Researcher: Which surface does this nanobody cover? The target is a carboxymuconolactone decarboxylase-like domain-containing protein from Bacillota.

Target sequence: MSYIDERKENGEMNKELVKSAPEIMKAFGDLHAEYTKESATTLVEKEMVALGISITIKCIPCMLAHITSFKKAGGTREQLVDVIKTCILMNGGPGTAYGAKALKMYDELD

Starting nanobody: QVQLVESGGGLVQAGGSLRLSCAASGSISSYYAVGWYRQAPGKQRELVAAILSDGRINYADSVKGRFTLSRDNAKNTVYLQMNSLKPEDTAVYYCNVDYFIEYWGQGTQVTVSS

Predicted starting complex, target first:
Amino acid sequence: MSYIDERKENGEMNKELVKSAPEIMKAFGDLHAEYTKESATTLVEKEMVALGISITIKCIPCMLAHITSFKKAGGTREQLVDVIKTCILMNGGPGTAYGAKALKMYDELD
Amino acid sequence: QVQLVESGGGLVQAGGSLRLSCAASGSISSYYAVGWYRQAPGKQRELVAAILSDGRINYADSVKGRFTLSRDNAKNTVYLQMNSLKPEDTAVYYCNVDYFIEYWGQGTQVTVSS
């Protein structure tokens, strides 16, 4: 299964969760909207932080979502490599394993 | 849930214009991104244009100067004005909303005859 397919499948599963738990998921959406407001950091910088966290906690669905958002915001492959360097510094082996996955997601996702 | 209603596709001769519309059920100013993707037969879906939550508009290089993305926040609608259309612009155009989950319209066909 490609990361394109996995991202699409995750989206469908999340829509079912929204139907099942609409109030909490609306509150989560409002949290997300607050996160994206103009502030001291750019959208690209926010997504770089989110990717560092996502890689570190080994959350594949989080990585897929944030790579998508990062690319939409104009995040570059070179910036992603720099995030991965930080993950390797802080996490070692898991930083390499999940960093490699993040690079492949960047190259595959639209 | 976000619901999307697309309109404005059709058949047009090269050099012509079309305007696509996408009405959303929620407040488009709260979304991370709202815009359009397109997919031609046998090709990967690609970004055409998106308005980001910080107000920036990203255009694909292939459409810069010919396409203009705009929004009407009161109507929760985004518009894609497509001018100087070329046969290579032929594709299904999809409205896309990003609000921690991506939502996609059903697609509207744009066909540009030479």
């Amino acid at each position: 299964m490609s990361y394109i397919d996995e991202r699409k499948e995750n989206g469908e599963m999340n829509k079912e969760l929204v139907k099942s738990a609409p109030e909490i998921m609306k509150a989560f959406g409002d949290l997300h909207a607050e996160y994206t407001k103009e502030s001291a950091t750019t959208l690209v910088e926010k997504e770089m932080v989110a990717l560092g966290i996502s890689i570190t906690i080994k959350c594949i669905p989080c990585m897929l979502a944030h790579i998508t958002s990062f690319k939409k915001a104009g995040g570059t492959r070179e910036q992603l490599v720099d995030v991965i360097k930080t993950c390797i510094l802080m996490n070692g082996g898991p930083g390499t394993a999940y960093g490699a996955k993040a690079l492949k997601m960047y190259d595959e996702l639209d | 849930q976000v619901q999307l209603v697309e309109s404005g596709g059709g058949l047009v001769q090269a050099g012509g214009s079309l305007r696509l519309s996408c009405a959303a059920s929620g407040s488009i100013s709260s979304y991370y991104a709202v815009g359009w993707y397109r997919q031609a037969p046998g090709k990967q879906r690609e970004l055409v244009a998106a308005i980001l939550s910080d107000g920036r508009i990203n255009y694909a290089d292939s459409v810069k100067g010919r396409f203009t993305l705009s929004r009407d926040n009161a109507k929760n609608t985004v518009y894609l004005q497509m001018n100087s259309l070329k046969p290579e612009d032929t594709a299904v155009y999809y409205c896309n909303v990003d609000y921690f989950i991506e939502y996609w319209g059903q697609g509207t066909q744009v066909t540009v005859s030479s």

Modeller: A mostly helical one. CDR1 and CDR2 sit around target T36, L43, K72 and A73, while CDR3 reaches R7, N14, K15 and the stretch from M25 to H32. All structures and outcomes here are computed, and none has experimental support. Numbering runs sequentially along each chain, with no antibody scheme.

Researcher: Binder S53, in CDR2, hydrogen-bonds to the backbone of target T36. What does S53→D do?

Modeller: Predicted affinity falls sharply, and the model finds no reliable placement for the binder. This design may not accommodate a charge there, so the start remains our reference.

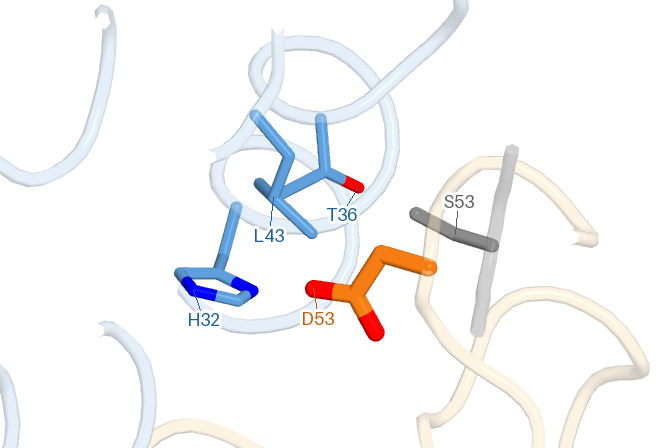
S53→D near target H32, T36 and L43, with the old side chain gray, the new one orange and target residues blue. Throughout, dashed lines are the polar contacts of just the one model drawn; the text counts only contacts that most of the models share.

Researcher: And D98→Y + F100→L in CDR3? The aspartate forms a salt bridge with target K72, and the phenylalanine lies against M25, F28, G29 and H32.

Modeller: That variant scores above the start and becomes the reference. Y98 packs against target R7, T68 and K72, while L100 keeps F28 and makes a backbone hydrogen bond to N14. Binder A33 and Y37 also engage K72. Surrounding the lysine may compensate for the lost salt bridge, though neither swap can take sole credit.

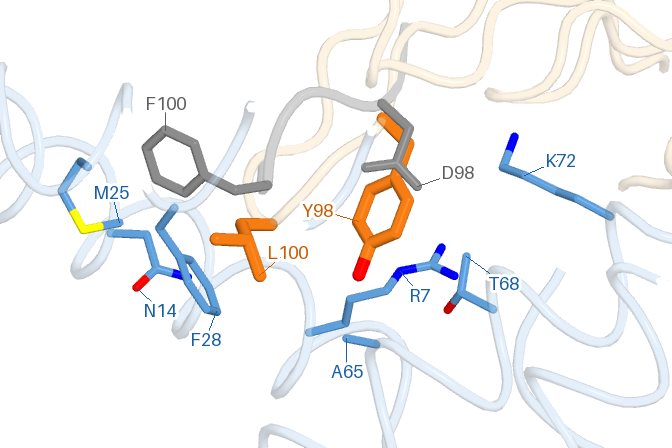
D98→Y + F100→L near target R7, N14, F28 and K72, with the old binder laid onto the new pose.

Researcher: How about S53→D on this reference, where the serine both packs against and hydrogen-bonds to target T36?

Modeller: It is far less likely to bind, by the model. Again no dependable pose emerges, so the CDR3 swaps do not appear to make room for aspartate.

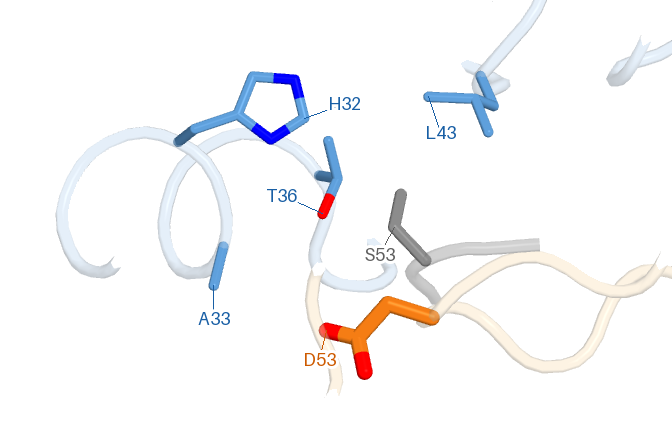
S53→D beside target H32, A33, T36 and L43.

Researcher: Consider Y31→N + I101→L. The CDR1 tyrosine rests on target G29 and A33, and the CDR3 isoleucine on G11, N14 and K15.

Modeller: The pair is predicted to destabilize the complex severely, leaving the pose uncertain. Two packing sites change together, so either could be responsible.

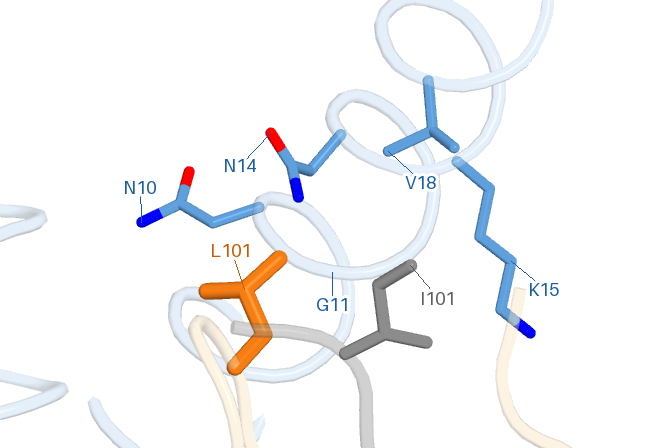
I101→L with target G11, N14, K15 and V18.

Researcher: Then what does I101→L do alone to that same patch?

Modeller: Predicted affinity falls, though less steeply. Leucine keeps target G11 and N14 but loses K15, suggesting that isoleucine's shape fits this helix better. The comparison also implies that Y31→N adds harm in the pair.

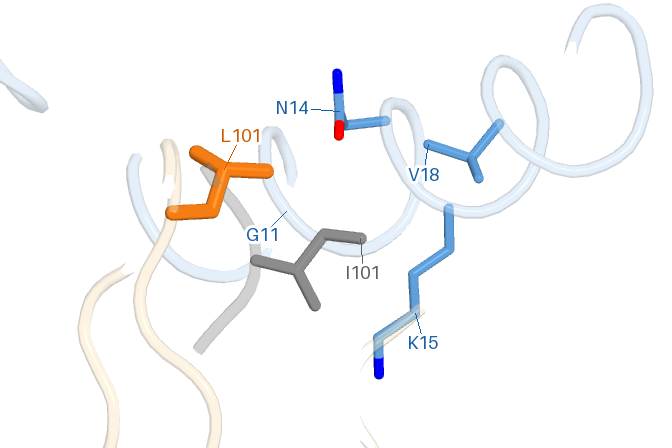
I101→L against target G11, N14, K15 and V18.

Researcher: Nearby, binder Y103 leans on target K15. What about Y103→L?

Modeller: It scores far below the reference, without a trustworthy pose. An aromatic ring can lie along a lysine's hydrocarbon chain and attract its charge, which leucine probably cannot match.

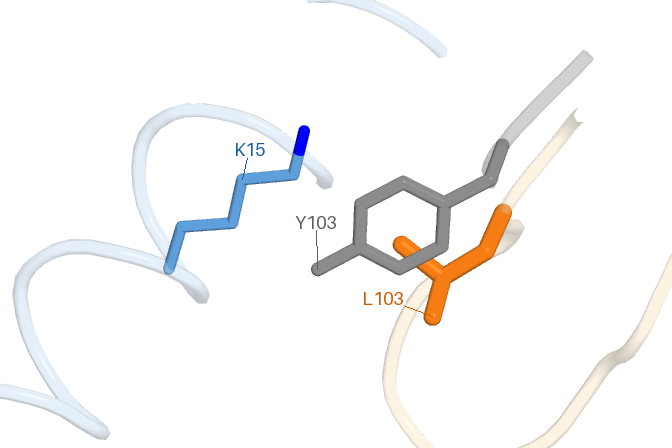
Y103→L next to target K15.

Researcher: Take Y98→L + I101→V. The tyrosine touches target R7, T68 and K72, and the isoleucine G11, N14 and K15.

Modeller: The model rates this less likely to bind. Valine retains all of isoleucine's partners, whereas L98 touches target S69 and K72 and gives up R7 and T68. That hints at the missing ring, without isolating it.

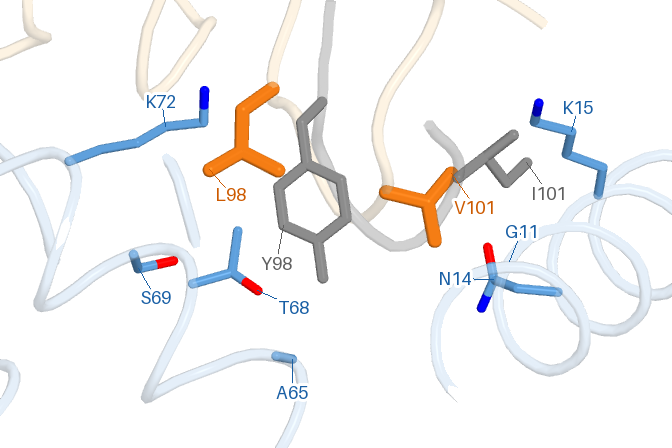
Y98→L + I101→V with target N14, K15, T68, S69 and K72.

Researcher: What follows from L52→H + L100→Y? In CDR2, L52 covers target L43, K72 and A73, while L100 meets F28 and N14.

Modeller: A large fall in predicted affinity. Both new residues keep those partners, and Y100 adds target A65. However, binder Y98 loses K72, and Y37 trades its hydrogen bond to that lysine for packing. The rings may disturb the fit around K72.

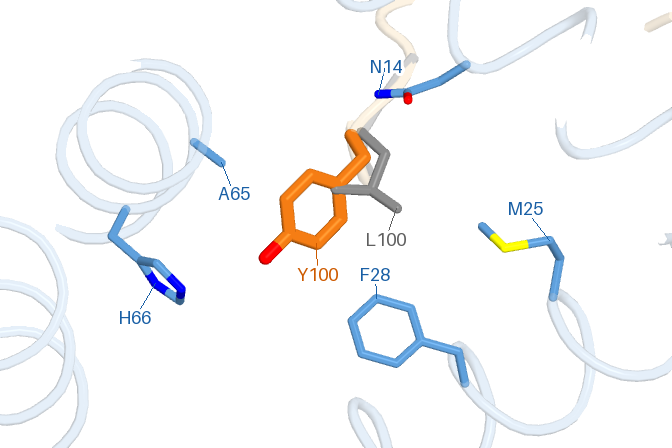
L100→Y among target N14, M25, F28, A65 and H66.

Researcher: And L52→Y + E102→D? That involves the same leucine, plus a CDR3 glutamate that pairs with target R7 and hydrogen-bonds to the K8 backbone.

Modeller: This is predicted to destabilize the complex greatly. Y52 gains hydrogen bonds to the backbone of target K72 and A73, and D102 keeps R7 but loses K8. Binder Y37 and S53 lose their hydrogen bonds to K72 and T36, so a bulky residue at 52 may displace its neighbours.

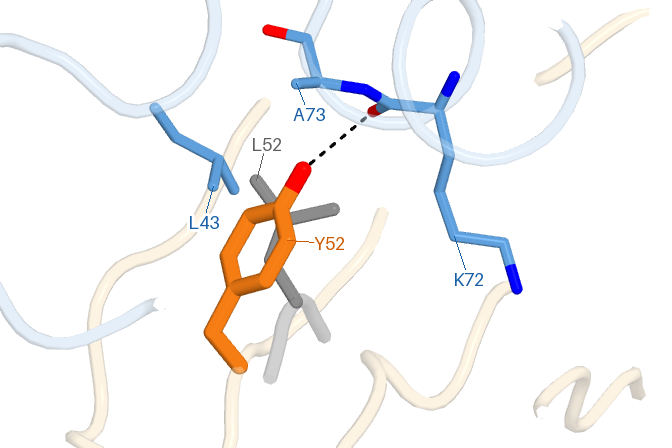
L52→Y beside target L43, K72 and A73.

Researcher: Suppose we combine Y98→L + E102→D, changing the ring on target R7, T68 and K72 and the acid on R7 and K8.

Modeller: The variant scores below the reference. D102 forms salt bridges with both target R7 and K72, yet L98 again lacks R7 and T68. The extra charge pairing apparently cannot offset what is lost.

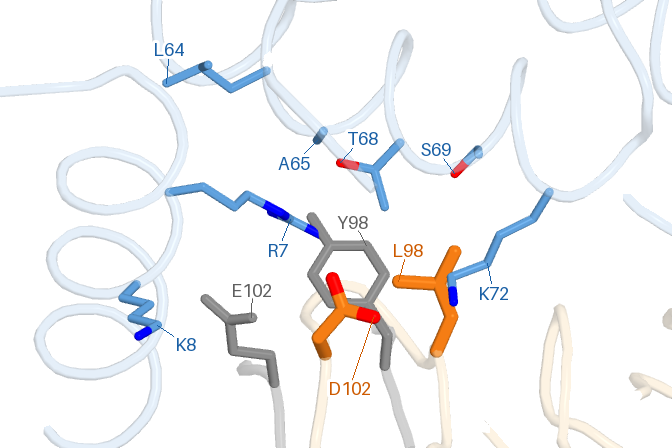
Y98→L + E102→D with target R7, K8, T68, S69 and K72.

Researcher: Binder N58, in CDR2, hydrogen-bonds to the backbone of target K72. How does N58→L fare?

Modeller: Predicted affinity falls. Leucine only grazes K72, and its side chain cannot form hydrogen bonds. The backbone at this helix end probably prefers a polar partner.

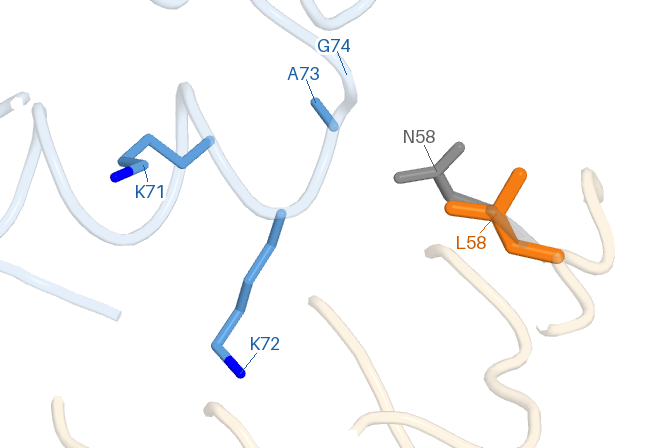
N58→L near target K71, K72, A73 and G74.

Researcher: What about S30→R + Y99→R? The CDR1 serine has no lasting contact, and the CDR3 tyrosine sits on target G29 and H32.

Modeller: Together they are predicted to stabilize the complex, and both are carried forward. R99 packs on target G29, hydrogen-bonds to its backbone and forms a salt bridge with D30. Binder R30 lies near target K37, a like charge. The salt bridge is the more obvious explanation, but the swaps are not separated.

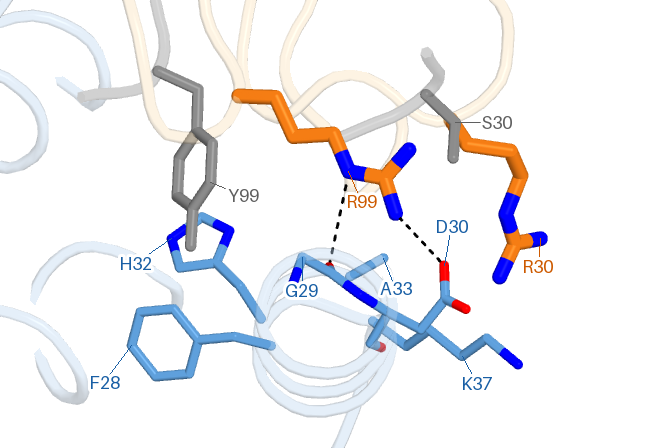
S30→R + Y99→R with target G29, D30, H32 and K37.

Researcher: Now Y32→F + A50→G. Binder A50 makes no regular contact. Y32, in CDR1, packs against target H32, T36, L43 and S69, and hydrogen-bonds to E47 and the S69 backbone.

Modeller: That scores well below the new reference. Phenylalanine preserves the packing and adds target K72, but both hydrogen bonds disappear. The hydroxyl probably matters, although glycine might also loosen CDR2.

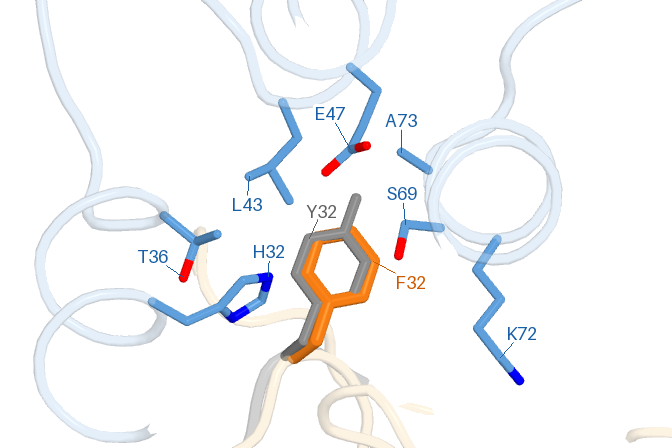
Y32→F among target H32, T36, L43, E47, S69 and K72.

Researcher: And Y98→L + L100→R? Here the tyrosine touches target S69 and K72, and the leucine F28, G29 and H32.

Modeller: By the model, binding becomes much less likely. L98 retains only target K72, and R100 keeps F28 and H32. Placing a charge against the hydrophobic F28 may compound the loss of the tyrosine.

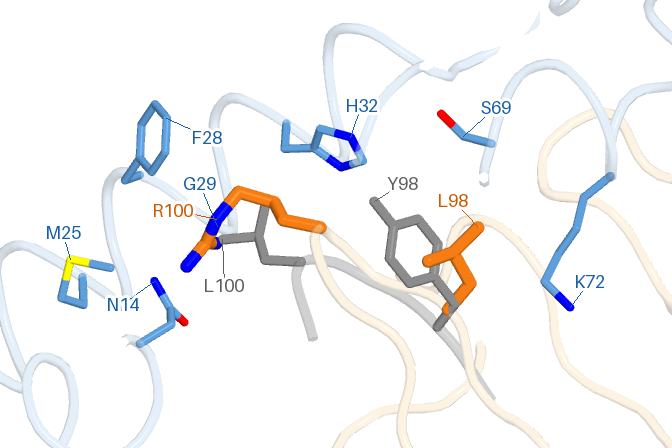
Y98→L + L100→R with target F28, G29, H32, S69 and K72.

Researcher: What happens with A50→S + R99→G? The alanine is still without a partner, and the arginine holds target G29 and D30.

Modeller: Predicted affinity falls. S50 finds no partner either, and G99 merely brushes target H32. Binder R30 takes over the salt bridge to target D30, so the arginine at 99 may offer useful packing and hydrogen bonding beyond its charge.

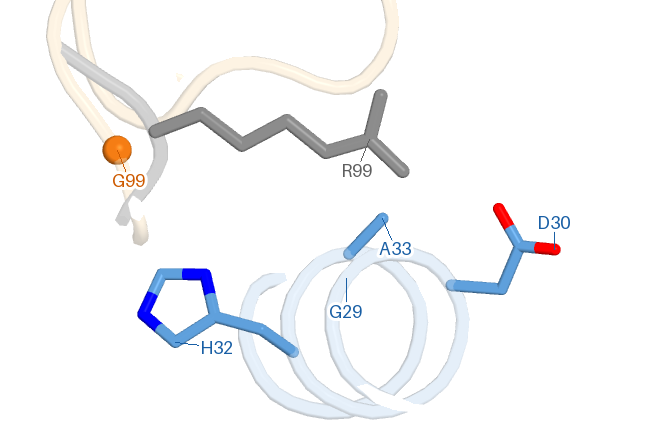
R99→G near target G29, D30, H32 and A33.

Researcher: How does S53→D behave with both arginines present? The serine packs on target T36 and hydrogen-bonds to its side chain and backbone.

Modeller: Here predicted affinity rises, and this becomes the reference. D53 keeps the packing and a hydrogen bond to T36, while binder R99 gains target H32 and A33. The arginines are all that differs from the previous S53→D variant, so they may balance the acid's charge or alter how the loops sit. Its own contacts do not explain the reversal.

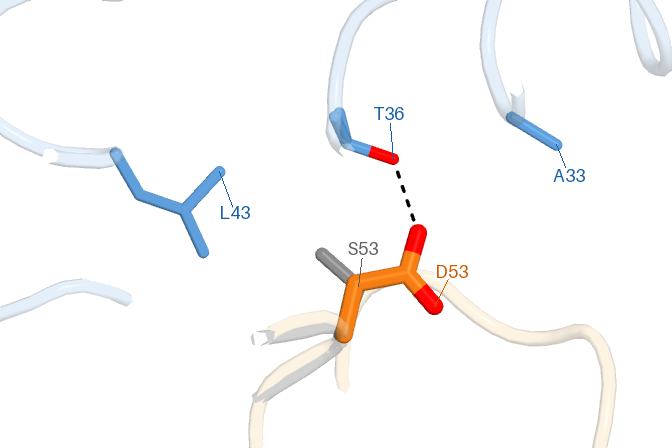
S53→D beside target A33, T36 and L43.

Researcher: Consider N58→Y + I101→H. The asparagine bonds to the target K72 backbone and touches A73, and the isoleucine rests on N14 and K15.

Modeller: It scores far below the reference, with no convincing pose. Rings may fit poorly at either site, and the two effects cannot be told apart.

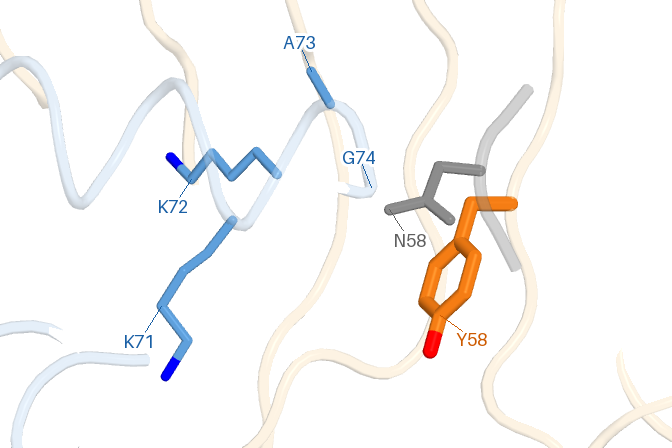
N58→Y near target K71, K72, A73 and G74.

Researcher: And L52→E + Y98→W? The leucine covers target L43, K72 and A73. The tyrosine packs against T68, S69 and K72 and hydrogen-bonds to the A65 backbone.

Modeller: A large destabilization is predicted, and the binder's position becomes unreliable. Glutamate puts a charge on a largely nonpolar patch, while tryptophan adds bulk and removes the hydroxyl. Either could account for it.

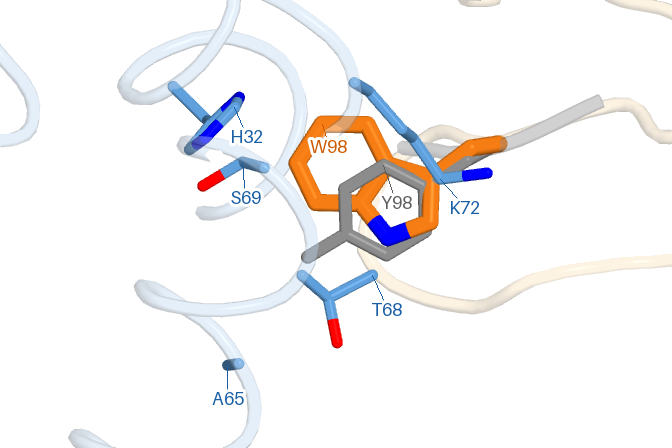
Y98→W with target A65, T68, S69 and K72, the variant laid onto the earlier design's pose.

Researcher: Which design comes out best overall?

Modeller: The one carrying S30→R + S53→D + D98→Y + Y99→R + F100→L. It scores far above the start, with a confidently predicted interface.

Final nanobody: QVQLVESGGGLVQAGGSLRLSCAASGSISRYYAVGWYRQAPGKQRELVAAILDDGRINYADSVKGRFTLSRDNAKNTVYLQMNSLKPEDTAVYYCNVYRLIEYWGQGTQVTVSS

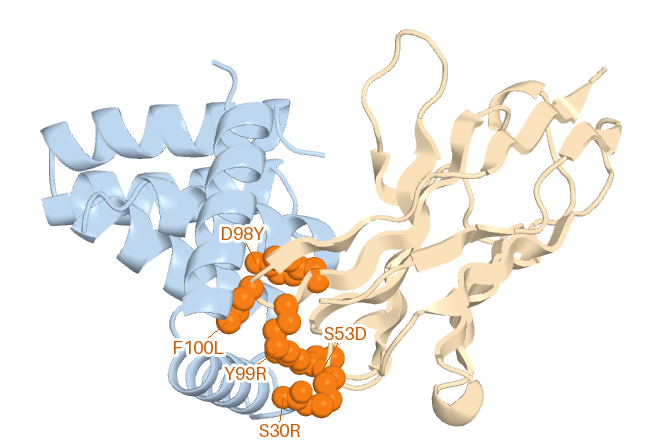
The whole final complex, with the target pale blue, the binder pale orange and side chains that differ from the start as orange spheres.

Researcher: So what does this target want from a binder?

Modeller: The predictions favor surrounding target K72 with packing and polar partners: binder A33, Y37, L52, N58, N96, Y98 and E102, the last also pairing with target R7. They favor tyrosine at binder 32 and 98, where the ring packs and can hydrogen-bond to the target's backbone, and I101 and Y103 against target K15. Leucine suits 52, over target L43 and A73, and 100, against F28. Arginines at 30 and 99 suit the helix bearing target D30 and H32, and aspartate at 53 is favored only in their company.

They argue against leucine at binder 58, 101 or 103. Rings or charges at 52, tyrosine or arginine at 100, and replacing the tyrosines at 31, 32 or 98 also look best avoided, though that evidence comes from paired swaps.